# Minibinder variants against a Streptomyces alkyl sulfatase C-terminal domain-containing protein

Target sequence: MAVALTTEMLLDSLAIRIDGPRAWDEDLTIDLALTDEQRRHRLTLHNGALTHRSVPLDRTPRTPPALTLGLTRPQLFAILTGQGLDGVTTDGDPAFLRRLFSYVTEPDNAFPVVTP

Starting minibinder: NNLNGEVRIYVDDPALTANVLAAAKELKDKGYSFFIELEPFVRDGKDYYRLVVETRRDDESVSMVFNFRADGGEKAAIELGEHLSFFLKILED

Predicted complex (target, then binder):
């Protein structure tokens, strides 16, 4: 049976593709509230590095992010593969998500963002 | 993935090595399980380093991936140090 990809693996795959030099001056925080996992993943883009922090969903953040997405893991996968935000709740301006993706380098082929 | 702490350094640079080992010591002293890797790679004919840091403690995990230019010498060491310091700051939130 194939091992399912974890949310952390999906986010690592995104992080490896960030164009650090181009993103150097960006300072952006986006929360992913995954209701099917009961986890909050805070994405922080700072000086060209993407950091993701996973905590229990019921932990209150100390600082507000620019954007919070309420979603499930399948919806996250859809976002990461360019399929849009259907079913995703938002608190904040969804343009911040597009801004994060603007720093992602194009792969050599058309495969999904996540690879094993 | 190593749950008790692992460091893999594939770059032959004493300043970068010292920064990574100092961060690993701090993580160990604070009781984190961690994995740190620093490796070279080439993209579009240019030399880069990739820093990967993963930590876990209790029911929290934090991961960072940072790609930076390898041609900076002292500048590369400064950038690495700044990112490790920022990462350690995020852990303290």
């Amino acid at each position: 049976m194939a091992v399912a990809l974890t949310t952390e693996m999906l986010l690592d795959s995104l992080a490896i593709r960030i164009d650090g030099p181009r993103a150097w001056d960006e300072d952006l925080t986006i929360d992913l509230a995954l209701t099917d996992e009961q986890r909050r993943h805070r994405l922080t883009l700072h000086n060209g590095a993407l950091t993701h922090r996973s905590v229990p969903l019921d932990r209150t953040p100390r600082t507000p992010p620019a954007l919070t997405l309420g979603l499930t893991r399948p919806q996250l996968f859809a976002i990461l593969t360019g399929q849009g935000l259907d079913g995703v709740t938002t608190d904040g301006d969804p343009a911040f998500l597009r801004r994060l993706f603007s720093y992602v380098t194009e792969p050599d082929n058309a495969f999904p963002v996540v690879t094993p | 993935n190593n749950l008790n702490g692992e460091v893999r350094i594939y770059v032959d640079d004493p300043a970068l090595t010292a920064n990574v080992l100092a961060a690993a010591k701090e993580l160990k002293d604070k009781g984190y399980s961690f994995f740190i890797e620093l490796e070279p790679f080439v993209r579009d004919g240019k030399d880069y380093y990739r820093l990967v840091v993963e930590t876990r403690r209790d029911d929290e995990s934090v991961s960072m991936v940072f790609n930076f230019r390898a041609d900076g010498g002292e500048k590369a060491a400064i950038e690495l140090g700044e990112h490790l310091s920022f990462f350690l700051k995020i852990l303290e939130d």

All structures and binding outcomes described here were predicted computationally, and none was measured.

## E60Y

E60Y left the design a far weaker predicted binder than the start. On binder strand 4, E60 had formed salt bridges with target R53 and R59. The variant could not be placed on the target with confidence, so the lost charge pairing is only a plausible cause.

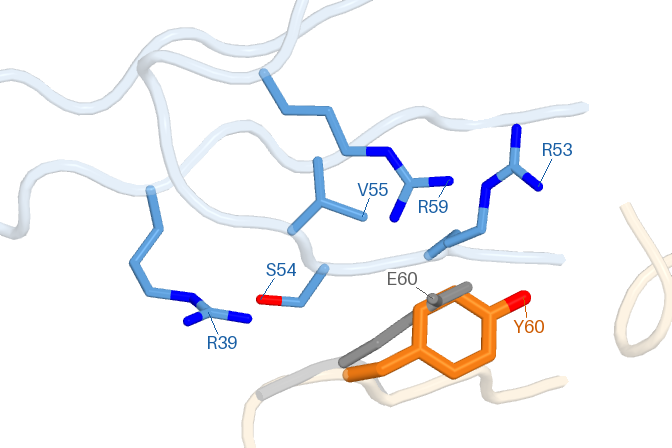
E60Y with target R53, V55 and R59, showing the old side chain in gray, the new one in orange and target residues in blue. The close-ups each come from a single predicted structure, whose polar contacts are dashed; a bond that most other predictions lack is treated as absent in the text.

## V62W

The predicted binding call for V62W was a large loss. Both side chains rested against target R53 from strand 4, but binder I90 lost its backbone hydrogen bond to that arginine, suggesting that the bulky indole disturbed it. Binder R43 also lost a salt bridge to target D19, while binder S63 gained a hydrogen bond to target D12.

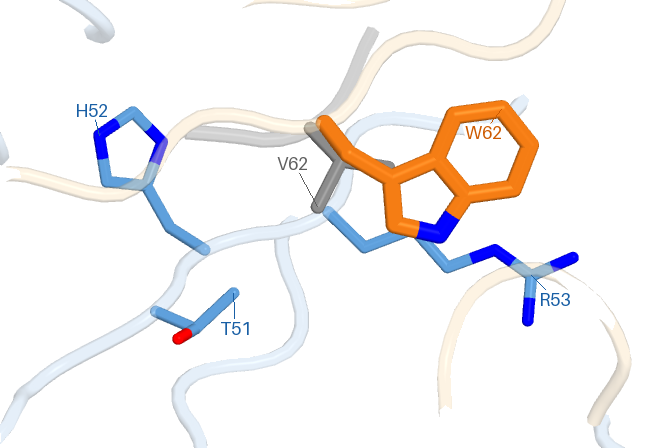
V62W with target T51, H52 and R53.

## D59W

Predicted binding after D59W was essentially unchanged. This binder loop position gave up a salt bridge to target R39 but kept its backbone hydrogen bond to that residue and its contact with target P56. The charge appeared dispensable.

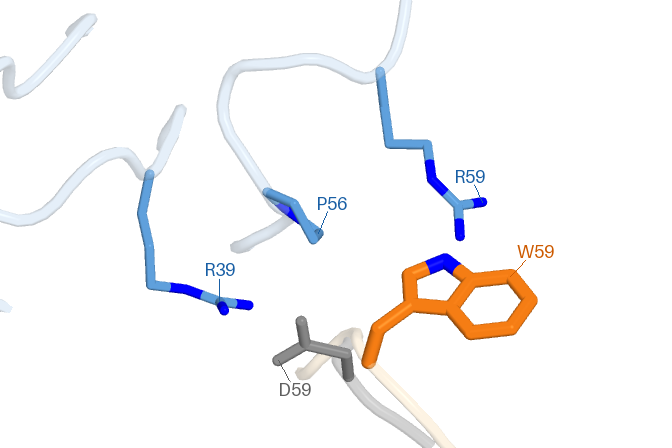
D59W with target R39, P56 and R59.

## H83Y

H83Y made the design a weaker binder in the prediction. On binder helix 2, both rings lay against target W24, N47 and A49 and hydrogen-bonded to the N47 backbone. The contacts did not explain the loss, though tyrosine may have been too large.

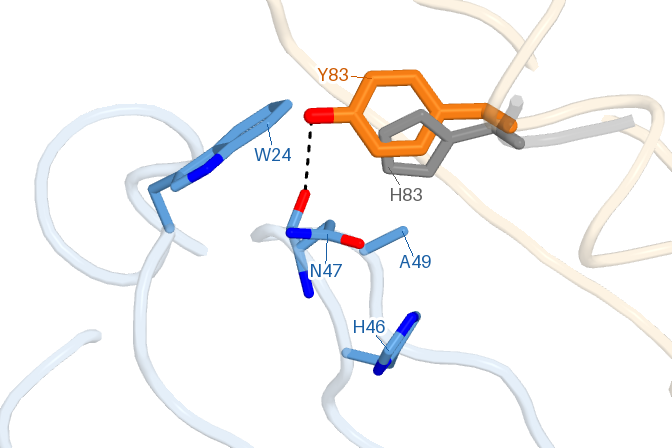
H83Y with target W24, H46, N47 and A49.

## F87S

The computed result for F87S was a loss of binding. F87 had reached from helix 2 to target T51, whereas serine made no lasting contact. Binder M64 also lost target A49, and binder F66 lost target W24 and G48, so the ring probably supported neighbouring packing too.

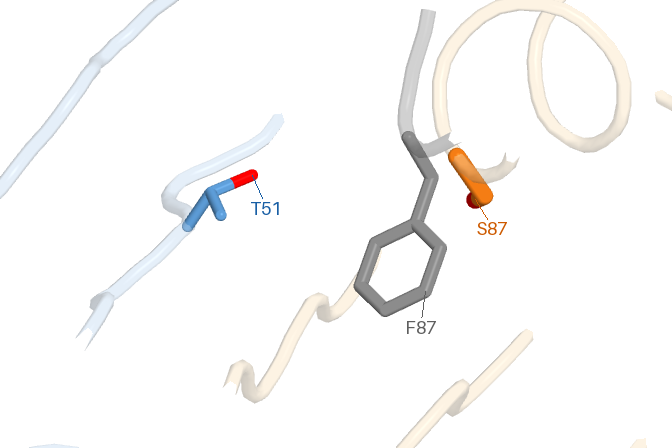
F87S with target T51.

## L91I

Modelled binding after L91I stayed about the same. Either side chain on helix 2 only grazed target R53, consistent with a peripheral position. Binder F66 and F86 lost contact with target G48 and T44, respectively, at no evident cost.

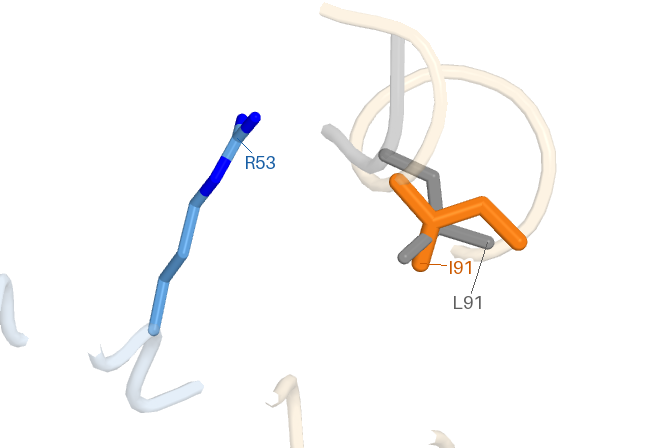
L91I with target R53.

## V62A

V62A gave a stronger predicted binder, which became the current lead. Alanine still touched target R53. Binder S63 gained a hydrogen bond to target D12 and binder R43 lost its salt bridge, but both changes had also accompanied V62W. A better inference is that a small side chain fitted more easily beside the arginine.

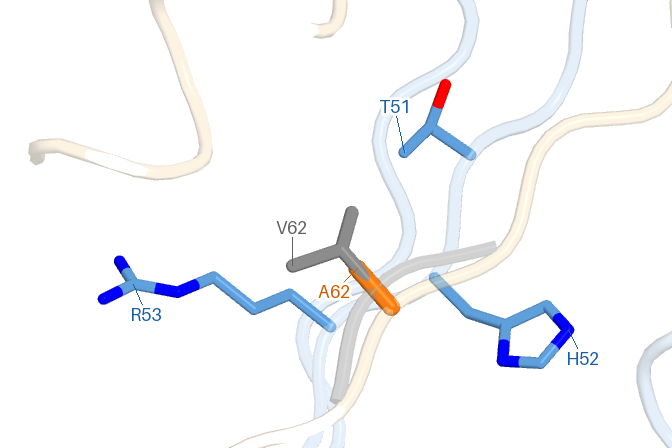
V62A with target T51, H52 and R53.

## S63T

The predicted call for S63T was a large gain, making V62A/S63T the current lead. Threonine kept the packing and backbone pairing with target H52 but dropped the hydrogen bond to target D12. Binder Y48 gained contact with target P21, and binder R50 and N67 gained hydrogen bonds to the target backbone at I16 and I18, respectively. Beta-branched threonine favors strand geometry and may have seated strand 4 better.

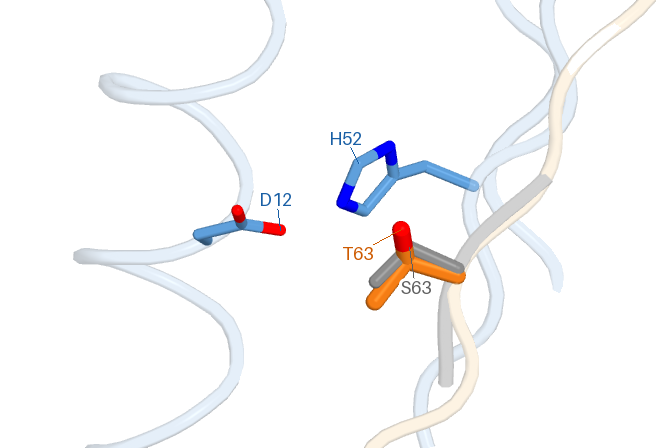
S63T with target D12 and H52.

## F66T

Computed binding after F66T was level with the current lead, and the mutation was not kept. On strand 4, F66 had contacted target W24, G48 and A49. Threonine retained A49 and hydrogen-bonded to the G48 backbone, perhaps offsetting the lost aromatic packing.

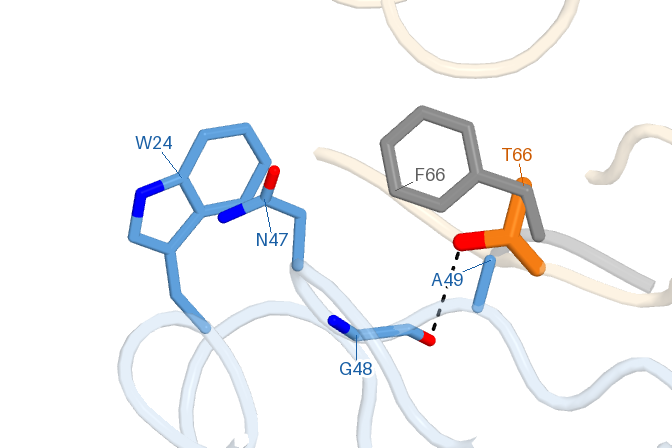
F66T with target W24, G48 and A49.

## S61A

S61A left an equally good predicted binder and was not carried forward. This strand 4 residue paired with target S54 through backbone atoms, which alanine supplied just as well.

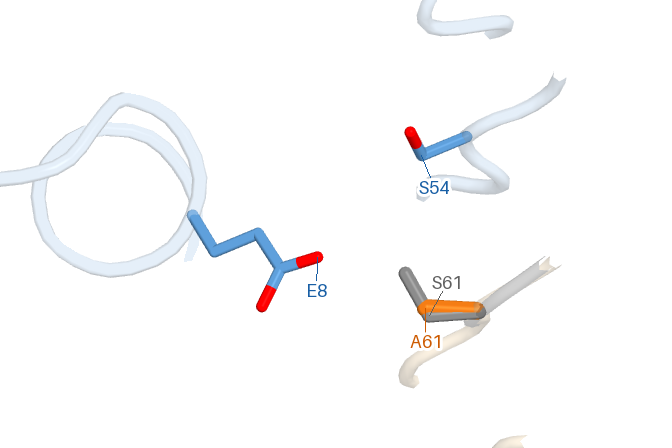
S61A with target E8 and S54.

## N67Y

The modelled binding call for N67Y was a loss. From strand 4, N67 had hydrogen-bonded to the target backbone at I16 and I18. Tyrosine kept only the I16 bond and leaned against that residue, while binder R50 lost its hold there. The ring may have displaced the arginine.

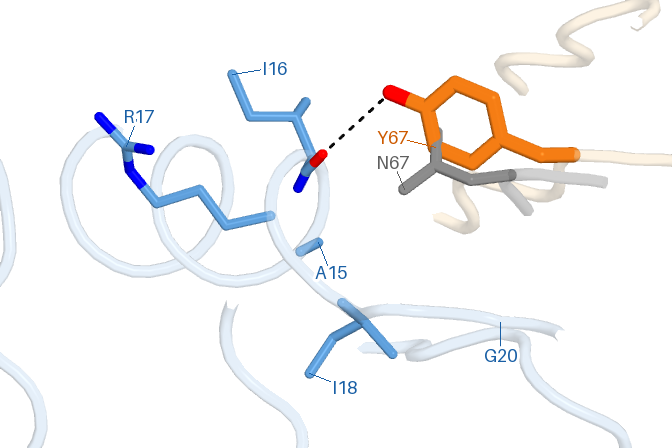
N67Y with target A15, I16, R17 and I18.

## D59Q

Predicted binding after D59Q was about unchanged, so D59 stayed. Like tryptophan, glutamine lost the salt bridge to target R39 but preserved the backbone hydrogen bond and the contact with target P56, again suggesting a tolerant position.

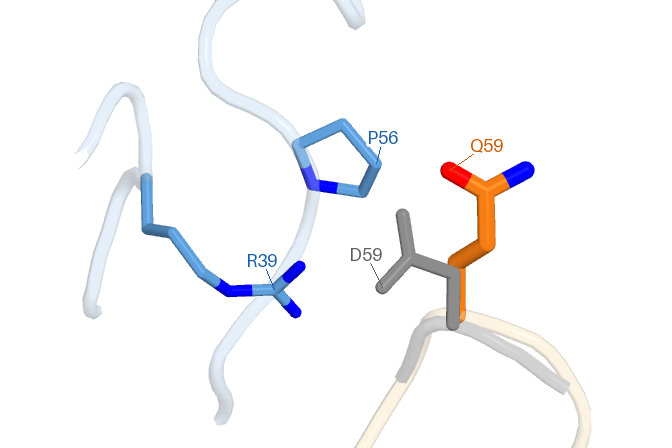
D59Q with target R39 and P56.

## N67M

N67M produced a weaker predicted binder. Methionine could not replace the amide's hydrogen bonds and merely brushed target I18 through P21. As with tyrosine, binder R50 let go of target I16. This stretch of target backbone seemed to prefer a compact polar partner.

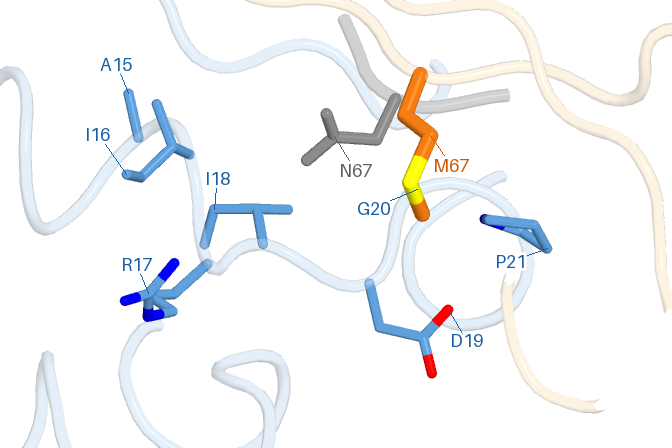
N67M with target residues A15 through P21.

## V65R

The computed call for V65R was a loss of binding. On strand 4, V65 had nestled against target A15 and I16 and paired with the backbone of target L50. Arginine contacted target D12 and I16 instead, forming no salt bridge and losing the pairing. Binder R43, Y48 and R50 also lost interactions, suggesting that the long side chain shifted the sheet.

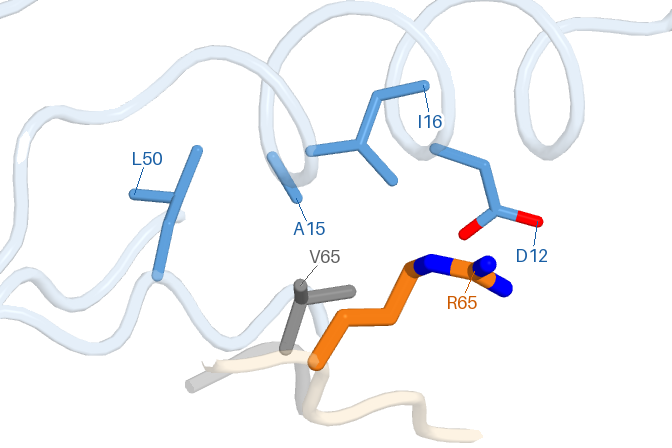
V65R with target D12, A15, I16 and L50.

## Y48W

Binding after Y48W was predicted to be reduced. Tryptophan on binder strand 3 met target P21 just as tyrosine had, so the contacts offered no explanation.

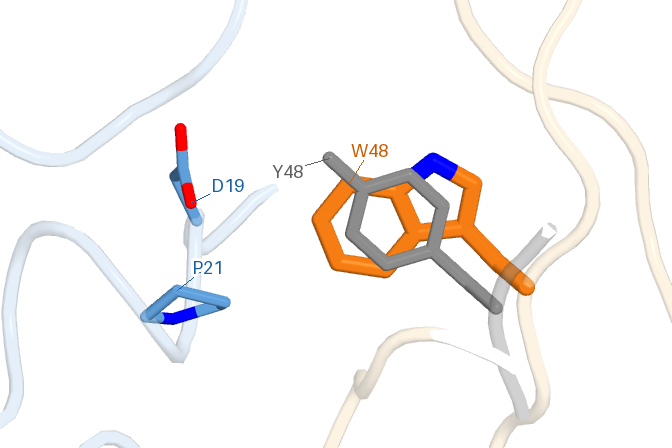
Y48W with target D19 and P21.

## Y48I

Y48I left the design a weaker modelled binder. Isoleucine did not maintain contact with target P21, and binder D44 came near the like-charged target D108. Aromatic rings stack well on proline, but the tryptophan variant implied that tyrosine's particular size or hydroxyl mattered too.

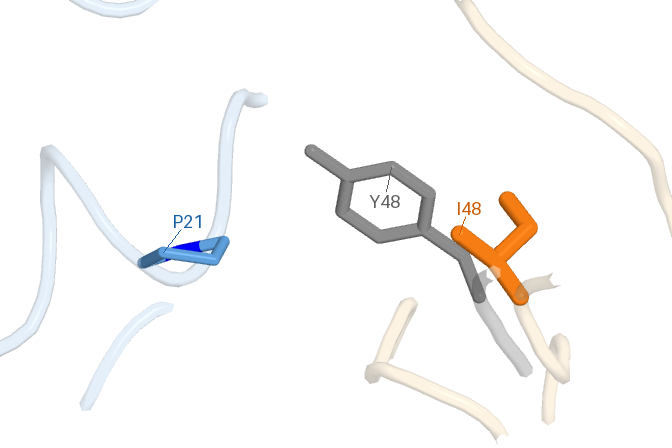
Y48I with target P21.

## E60K

The predicted result for E60K was a loss of binding. Lysine still touched target V55, but it forfeited the salt bridges to target R53 and R59 and put a positive charge beside the latter. Together with E60Y, this pointed to a need for an acidic side chain.

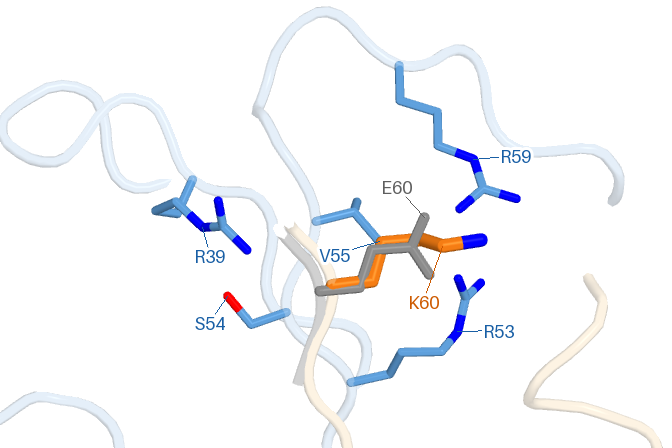
E60K with target R53, V55 and R59.

## V65M

Computed binding after V65M was reduced. Like arginine, methionine contacted target D12 and I16 while losing target A15 and the backbone pairing with target L50. Because a neutral residue did the same, length or the loss of beta branching was a likelier cause than charge.

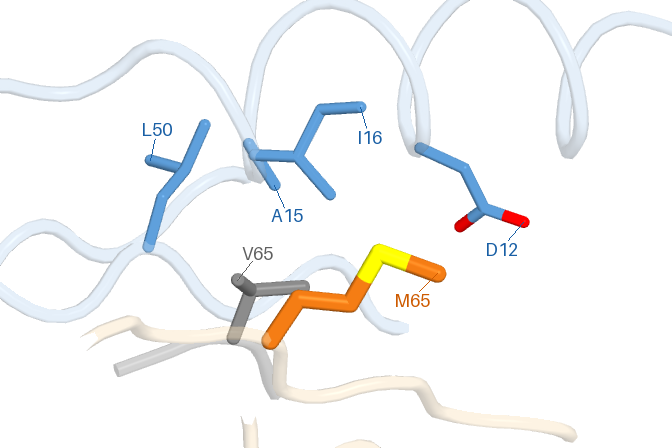
V65M with target D12, A15, I16 and L50.

## H83N

H83N gave a stronger predicted binder and was added to the current lead. Asparagine kept the hydrogen bond to the backbone of target N47 while shedding the ring's packing against target W24, N47 and A49. No new contact explained the gain, but the order of asparagine over histidine over tyrosine suggested that a smaller donor fitted better.

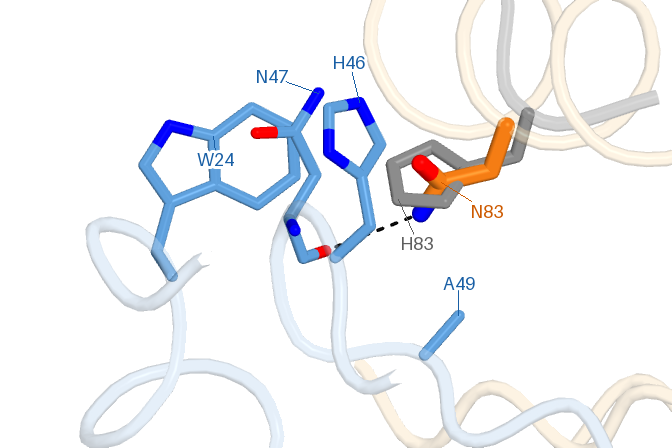
H83N with target W24, H46, N47 and A49.

## V62A/S63T/H83N

The best design overall carried V62A/S63T/H83N. It had a confidently modelled interface and was predicted to bind far better than the start.

Final sequence: NNLNGEVRIYVDDPALTANVLAAAKELKDKGYSFFIELEPFVRDGKDYYRLVVETRRDDESATMVFNFRADGGEKAAIELGENLSFFLKILED

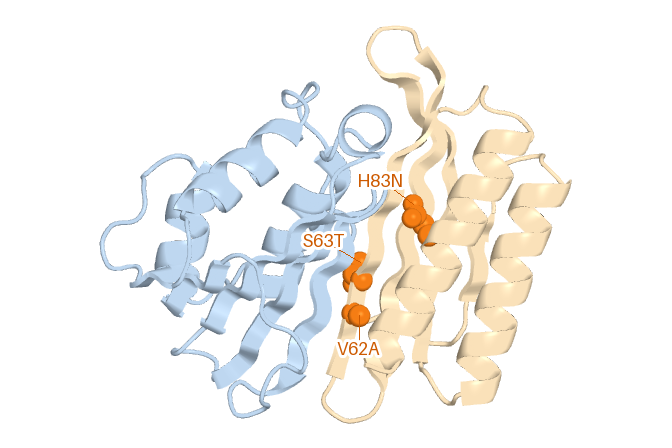
The final complex, with the target in pale blue, the binder in pale orange and side chains that differ from the start as orange spheres.

## What the predictions favor

The predictions favor a binder whose strand 4 pairs with the target backbone, joining binder positions 61, 63 and 65 to target S54, H52 and L50. Along that strand they prefer glutamate at 60 for the target's arginines, a small residue at 62, beta-branched threonine and valine at 63 and 65, and asparagine at 67 for the target backbone at I16 and I18.

Around the strand, they favor binder Y48 against target P21, binder F87 against target T51, and a small hydrogen-bond donor at binder position 83. Binder positions 59, 61, 66 and 91 tolerated the mutations tried.

The binder changes to avoid are removing the negative charge at 60, adding bulk at 62 or 83, lengthening 65, replacing the amide at 67 with a larger hydrophobic group, exchanging tyrosine at 48 for tryptophan or isoleucine, and shrinking 87 to a small polar residue.